# Substitutions in a minibinder against acylphosphatase

The target is acylphosphatase from Bacillaceae.

Target sequence: MRIHGIIHGRVQGVGFRFSAKQYAVKHNLCGWVKNKLDGTVEIEVEGKKSEMDSFLSELKRGFHPAIKVTDMILTPLDKEVGYQEFHIKH

Starting binder sequence: MPMTLEEVARALRRNGSYSEAWDGLEDLAEDNPEAEEILMRMSMAPSEEEIERVFERFVEAAERRLRQ

Backbone model:
């Protein structure tokens, strides 16, 4: 499955992108994460549903204390792209 | 262009912007193993106070290298 997300909160300048990558790799998920100019983080994640559910649970909790997620706008997508790794985009 | 690891450390020392340091290290992580290790330590820290201590050690180490 593939999910697109816009993440709101204290999510830039707090290590969110790195933590998202580390947790995605841990769950065998691929995709990317990017800081947006409006202060949100955009993410796309692709993989097995069970791993995705675990990853999204950890993301919602913020990964570590400096991160605070206040809202998540998640859109399930039917087609996979076939991402081969997880990247931090600039 | 991403900042170098030393430029990130200098920016943190000069203006105290943890937010800028986080972003700079994240930009470096895929190509710089030292940046990745620093980020790993910060991501495992149990509190913001411990994250700040990791930053302090990073700045001190970078400053030592620049004096050599």
């Amino acid at each position: 499955m593939r999910i697109h997300g816009i993440i709101h909160g204290r999510v830039q300048g707090v290590g969110f992108r790195f933590s998202a990558k580390q947790y995605a790799v841990k769950h065998n998920l691929c995709g990317w994460v990017k800081n947006k100019l409006d202060g949100t983080v955009e993410i796309e994640v692709e993989g097995k549903k069970s791993e995705m559910d675990s990853f999204l649970s950890e993301l919602k909790r913020g990964f570590h204390p400096a991160i605070k997620v206040t809202d998540m706008i998640l859109t399930p997508l039917d087609k996979e792209v076939g991402y081969q790794e997880f990247h931090i985009k600039h | 262009m991403p900042m170098t690891l030393e430029e990130v450390a200098r920016a943190l020392r000069r203006n105290g912007s943890y937010s800028e340091a986080w972003d700079g290290l994240e930009d470096l992580a895929e190509d710089n193993p030292e940046a990745e290790e620093i980020l790993m330590r910060m991501s495992m820290a149990p509190s913001e106070e411990e994250i700040e201590r990791v930053f302090e050690r990073f700045v001190e180490a970078a400053e030592r290298r620049l004096r050599q």

All structures and effects on binding reported here come from computation, and none has been measured in an experiment.

## 1. Glu30→Tyr and Met40→His

With Glu30→Tyr and Met40→His, the binder is predicted to bind far worse than the starting design, which remains the parent. Glu30, in a loop, forms a salt bridge with target Lys21 and a hydrogen bond to the backbone of target Ile88, while Met40 in helix 3 lies against target Phe18 and Gln22. The variant cannot be placed reliably. Losing the carboxylate may matter, but the two effects are not separated.

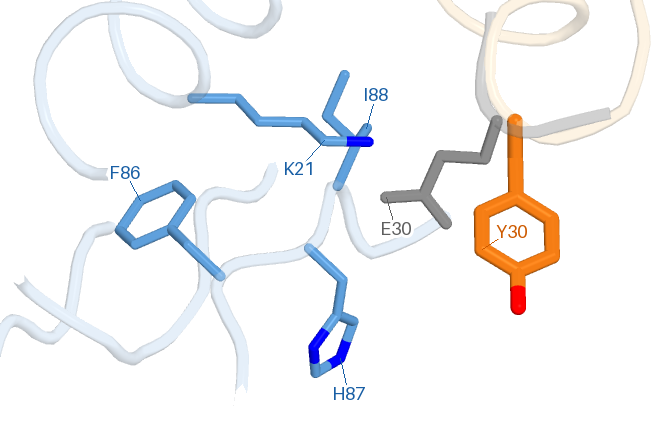
Glu30→Tyr near target Lys21, Phe86, His87 and Ile88, with the old side chain gray, the new one orange and target residues blue. Throughout, dashed lines are the polar contacts of just the one model drawn; the text goes by what most predictions agree on, which may be fewer bonds.

## 2. Asp23→Asn and Met40→Leu

Asp23→Asn and Met40→Leu together improve predicted binding, and this design becomes the parent. In helix 2, the neutral Asn23 gives up a salt bridge with target Arg17, keeps the hydrogen bond to the backbone of target Gly13 and adds one to target Asn35. Leu40 preserves hydrophobic contact with target Phe18. Either substitution, or both, could supply the gain.

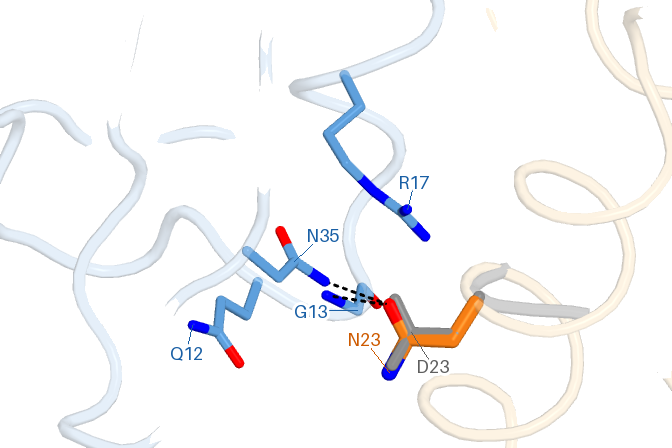
Asp23→Asn with target Gln12, Gly13, Arg17 and Asn35.

## 3. Ala29→Tyr

Ala29→Tyr makes the modelled interaction much weaker. Ala29 in helix 2 touches only target Phe18, whereas tyrosine also reaches target Ile88 and hydrogen-bonds to target Lys21. However, binder Glu30 loses its contact with target His87 and its bond to the Ile88 backbone, suggesting that the ring displaces more valuable interactions than it adds.

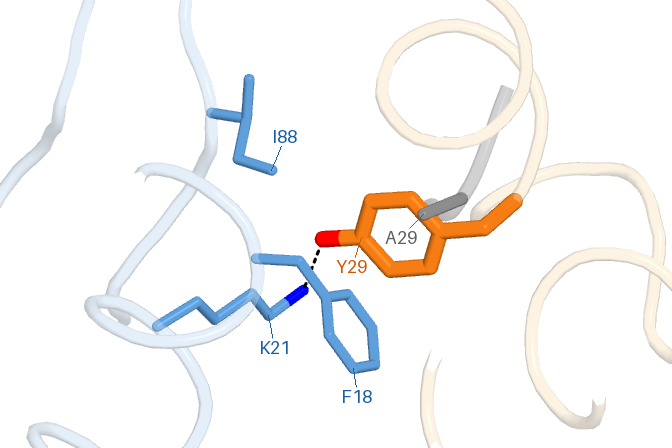
Ala29→Tyr beside target Phe18, Lys21 and Ile88.

## 4. Glu30→Asp

Glu30→Asp comes out ahead in the prediction and is carried forward. Aspartate retains the salt bridge with target Lys21 and the bond to the backbone of target Ile88, while losing some packing there and a hydrogen bond to target His87. The contacts alone do not explain the gain, though a shorter side chain may hold the charge in place with less flexibility.

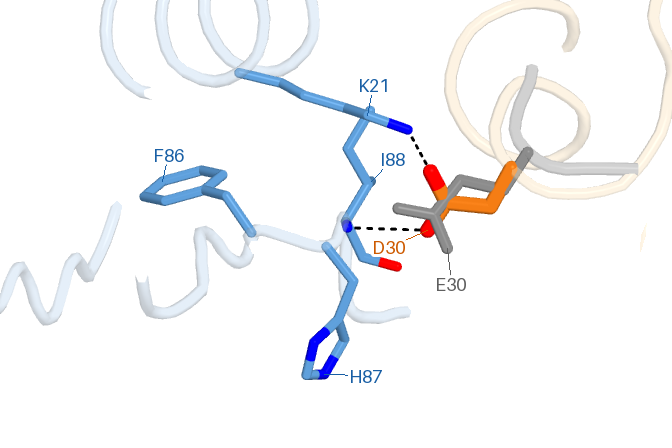
Glu30→Asp with target Lys21, Phe86, His87 and Ile88.

## 5. Trp22→Asn and Glu26→Asp

Predicted binding is greatly reduced by Trp22→Asn with Glu26→Asp, both in helix 2. In the parent, Trp22 covers target Gly13, Val14 and Gly15. Glu26 pairs with target Arg17 and hydrogen-bonds to the target backbone at Phe16, Arg17 and Phe18. No dependable complex emerges for the variant; the missing ring, the acid's shorter reach or both may be responsible.

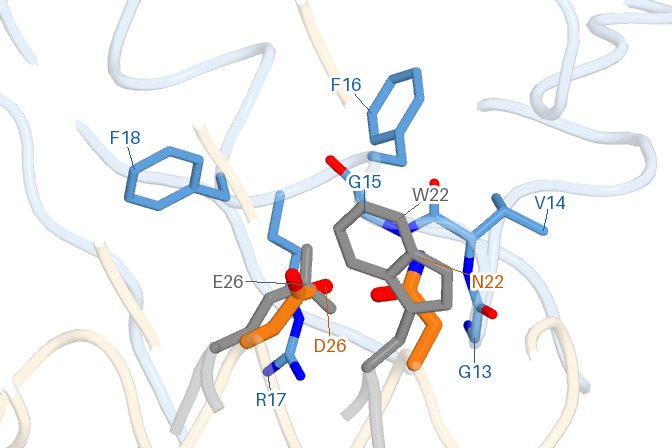
Trp22→Asn and Glu26→Asp with target residues Gly13 through Phe18.

## 6. Glu36→Lys

The Glu36→Lys design is predicted to bind far worse. Both side chains rest against target Phe18 from helix 3, and binder Trp22 gains a contact with target His64, so no lost contact accounts for the result. The charge reversal may be unfavorable near a target surface bearing Arg17 and Lys21.

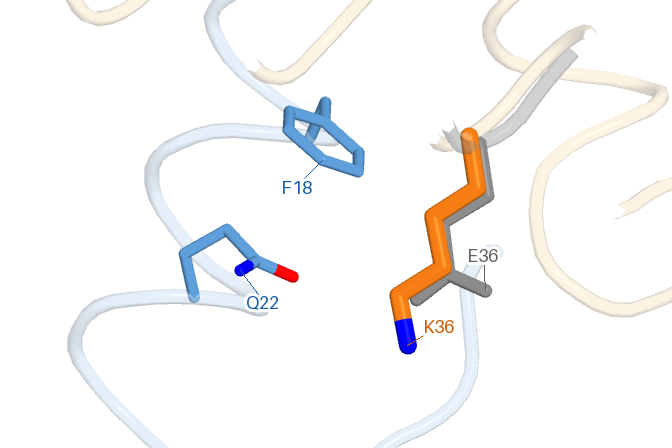
Glu36→Lys beside target Phe18 and Gln22.

## 7. Ala29→His

Ala29→His falls far behind the parent in the prediction. Histidine keeps the contact with target Phe18, reaches target Ile88 and hydrogen-bonds to target Lys21. Meanwhile, binder Asp30 loses its bond to the Ile88 backbone, and the backbone of binder Asn23 loses one to target Arg17. As with tyrosine, added bulk seems to disturb neighboring interactions.

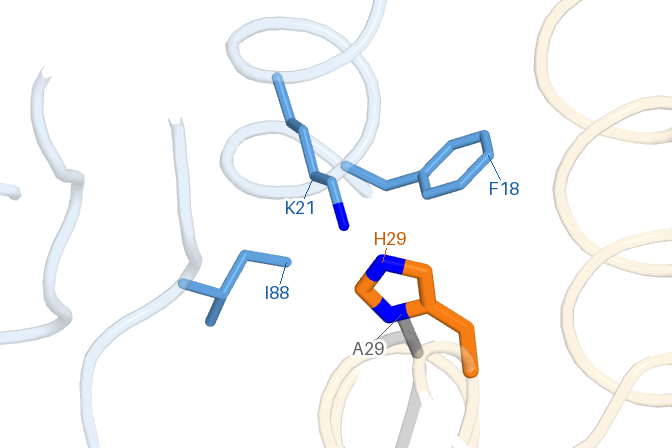
Ala29→His with target Phe18, Lys21 and Ile88.

## 8. Ala29→Lys

With Ala29→Lys, the modelled interaction gets much weaker. The small methyl group beside target Phe18 becomes a long cationic chain, and the binder's placement is uncertain. Repulsion from target Lys21 may contribute, but limited space is the simpler inference across all three replacements.

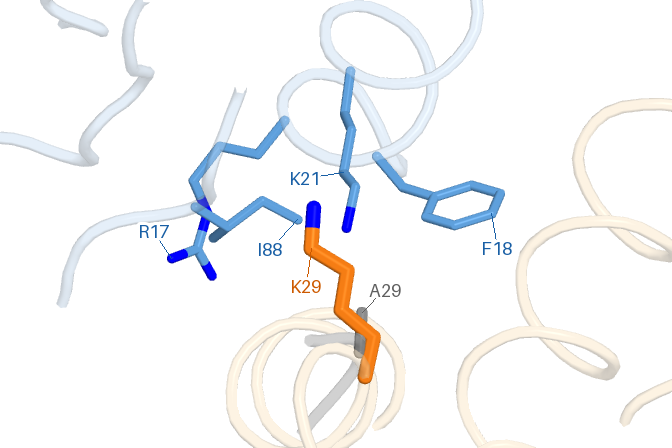
Ala29→Lys, overlaid on the parent's pose, with target Arg17, Phe18, Lys21 and Ile88.

## 9. Asp30→Trp and Leu40→Tyr

Combining Asp30→Trp with Leu40→Tyr sharply reduces predicted binding. Tryptophan cannot reproduce the salt bridge to target Lys21, and tyrosine puts a larger ring where leucine meets target Phe18 and, in this model of the parent, Gln22. The variant has no trustworthy arrangement on the target, and neither substitution can be singled out.

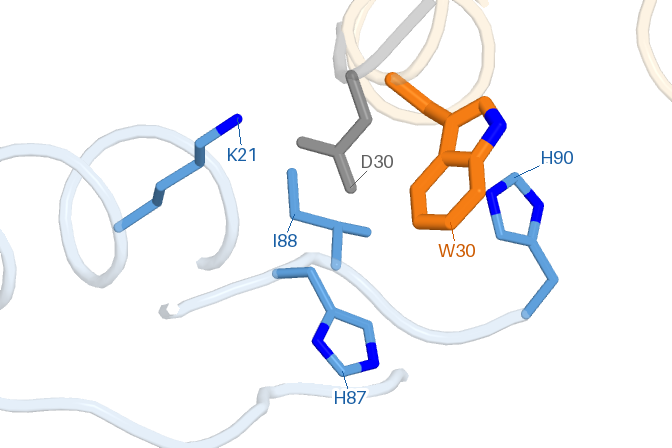
Asp30→Trp near target Lys21, His87, Ile88 and His90.

## 10. Ser19→Ala

Ser19→Ala leaves predicted binding essentially unchanged, and the parent keeps serine. Either residue at this helix 2 position touches target Gly13, so the hydroxyl appears to contribute little.

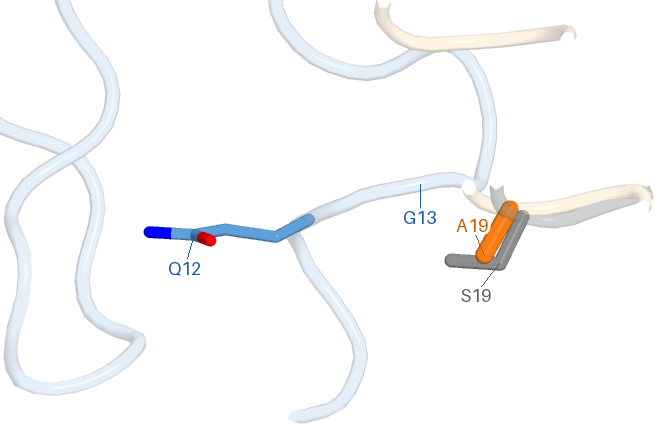
Ser19→Ala beside target Gln12 and Gly13.

## 11. Glu26→Asp and Leu39→Phe

A design carrying Glu26→Asp and Leu39→Phe is predicted to bind far worse, and its bound position is unresolved. Aspartate may fall short of the target backbone at Phe16 through Phe18, while phenylalanine may crowd the spot where Leu39 of helix 3 meets target Phe18. As in design 5, the effect of Asp26 is not isolated.

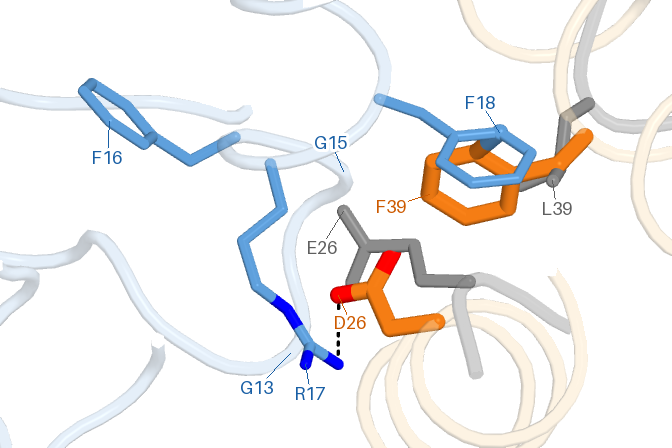
Glu26→Asp and Leu39→Phe with target Gly13 and Gly15 through Phe18.

## 12. Tyr18→Leu

Tyr18→Leu weakens the modelled interaction. Both residues only graze target Gly13 from helix 2, and binder Asp30 gains a hydrogen bond to target His87. These contacts leave the decline unexplained.

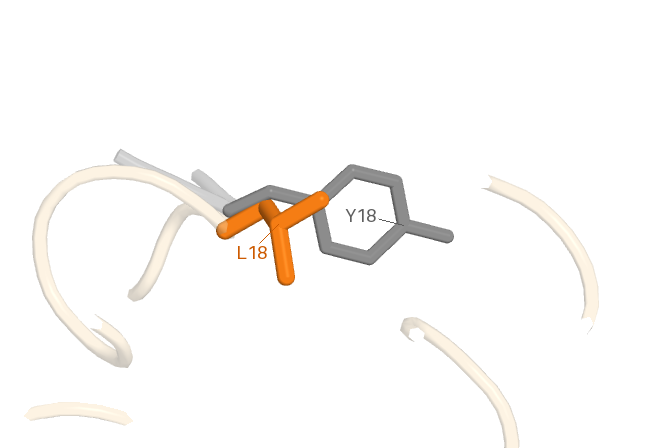
Tyr18→Leu, with no target residue near enough to be drawn.

## 13. Asp30→Leu and Leu39→Phe

Asp30→Leu with Leu39→Phe comes out far behind in the prediction. Leucine can neither pair with target Lys21 nor hydrogen-bond through its side chain to target Ile88, and Phe39 adds bulk beside target Phe18. Either change could explain why the binder finds no well-defined position.

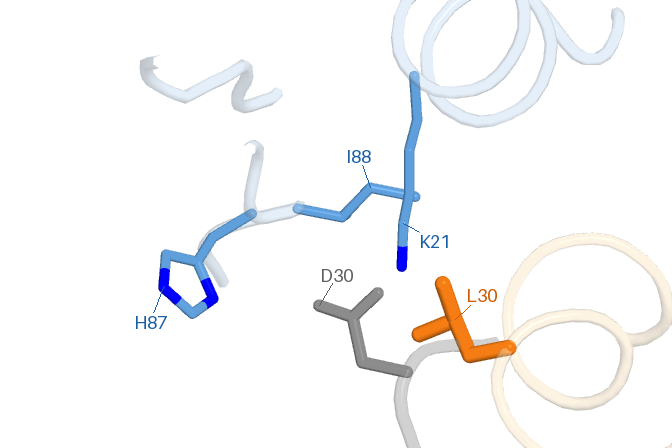
Asp30→Leu with target Lys21, His87 and Ile88.

## 14. Ser19→Asp

Predicted binding is reduced by Ser19→Asp. The contact with target Gly13 persists, so the cause is not evident. Since alanine is tolerated, the charge or size of aspartate may suit this target loop poorly.

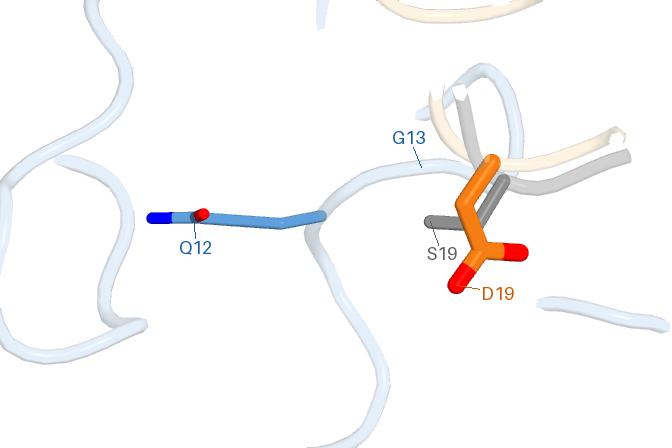
Ser19→Asp near target Gln12 and Gly13.

## 15. Asp27→Glu

The modelled interaction gets much weaker with Asp27→Glu in helix 2. Glutamate keeps the salt bridge with target Arg17 and contact with target His90, but binder Asn23 loses its hydrogen bonds to target Gly13, Arg17 and Asn35. One extra methylene apparently disrupts the network a helical turn away.

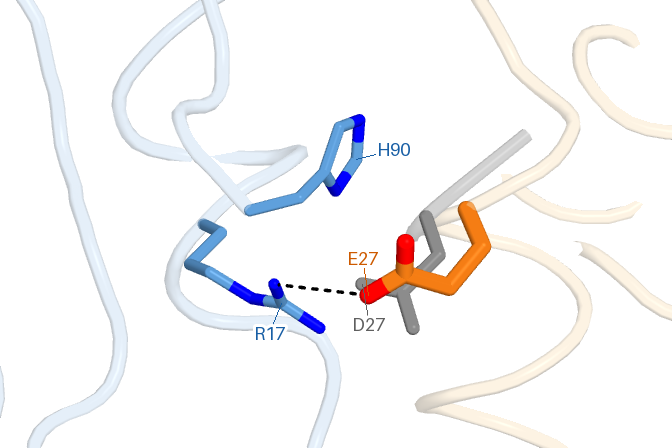
Asp27→Glu with target Arg17 and His90.

## 16. Tyr18→Trp and Ser19→Gly

Together, Tyr18→Trp and Ser19→Gly greatly reduce predicted binding. Binder position 18 remains marginal to the interface, and glycine loses most of serine's contact with target Gly13. Glycine may also destabilize helix 2, although the tryptophan could equally be at fault.

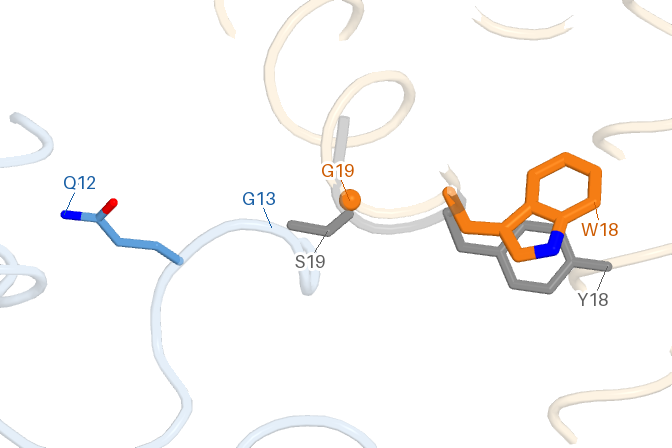
Tyr18→Trp and Ser19→Gly near target Gln12 and Gly13.

## 17. Met42→Leu

The Met42→Leu design is predicted to bind far better and becomes the parent. Neither residue at this helix 3 position contacts the target consistently, so the interface offers no direct explanation. Leucine might improve the binder's own packing and steady the helices that face the target.

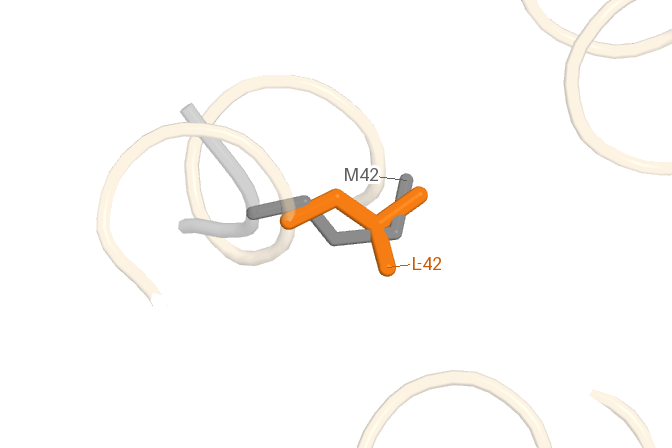
Met42→Leu, with no target residue close enough to show.

## 18. Glu26→Pro

Glu26→Pro makes the modelled interaction far weaker and yields no reliable complex. Proline removes the carboxylate that engages target Arg17 and the surrounding backbone. It also lacks an amide hydrogen and may distort helix 2.

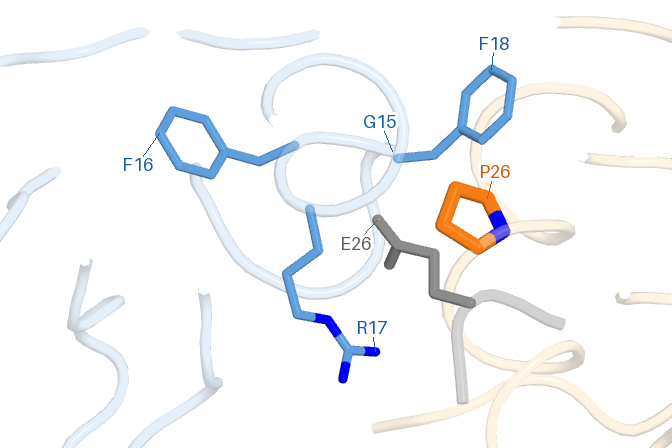
Glu26→Pro with target Gly15, Phe16, Arg17 and Phe18.

## What the predictions favor

Design 17 is the best overall, carrying Asp23→Asn, Glu30→Asp, Met40→Leu and Met42→Leu. It is predicted to bind far better than the starting design, and its interface is modelled with confidence.

Final binder sequence: MPMTLEEVARALRRNGSYSEAWNGLEDLADDNPEAEEILLRLSMAPSEEEIERVFERFVEAAERRLRQ

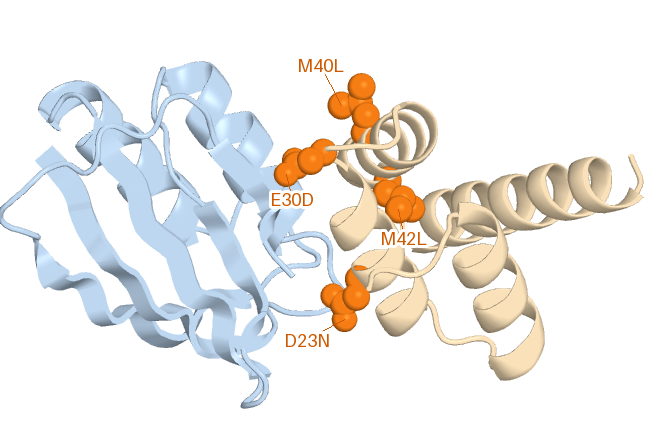
The final complex, with the target pale blue, the binder pale orange and side chains that differ from the start as orange spheres.

The predictions favor precisely placed acids facing the target's basic residues and exposed backbone. Binder Glu26 engages target Phe16 through Phe18, binder Asp27 pairs with target Arg17, and binder Asp30 links target Lys21 and Ile88. Length matters as well as charge: aspartate is preferred to glutamate at 27 and 30, while every design that replaces Glu26 falls far behind.

Around these acids, the favored binder lays Trp22 over the target's Gly13 to Gly15 loop, hydrogen-bonds through Asn23, and surrounds target Phe18 with Glu36 and the aliphatic Leu39 and Leu40. It keeps alanine at 29, serine or alanine at 19, and tyrosine at 18. Leucine is favored at 42 despite having no steady target contact.

The predictions argue against bulk at binder position 29, lysine at 36 and aspartate at 19. Removing the acid at 30, replacing Trp22 or adding rings at 39 and 40 also looks unfavorable, although that evidence comes only from paired substitutions.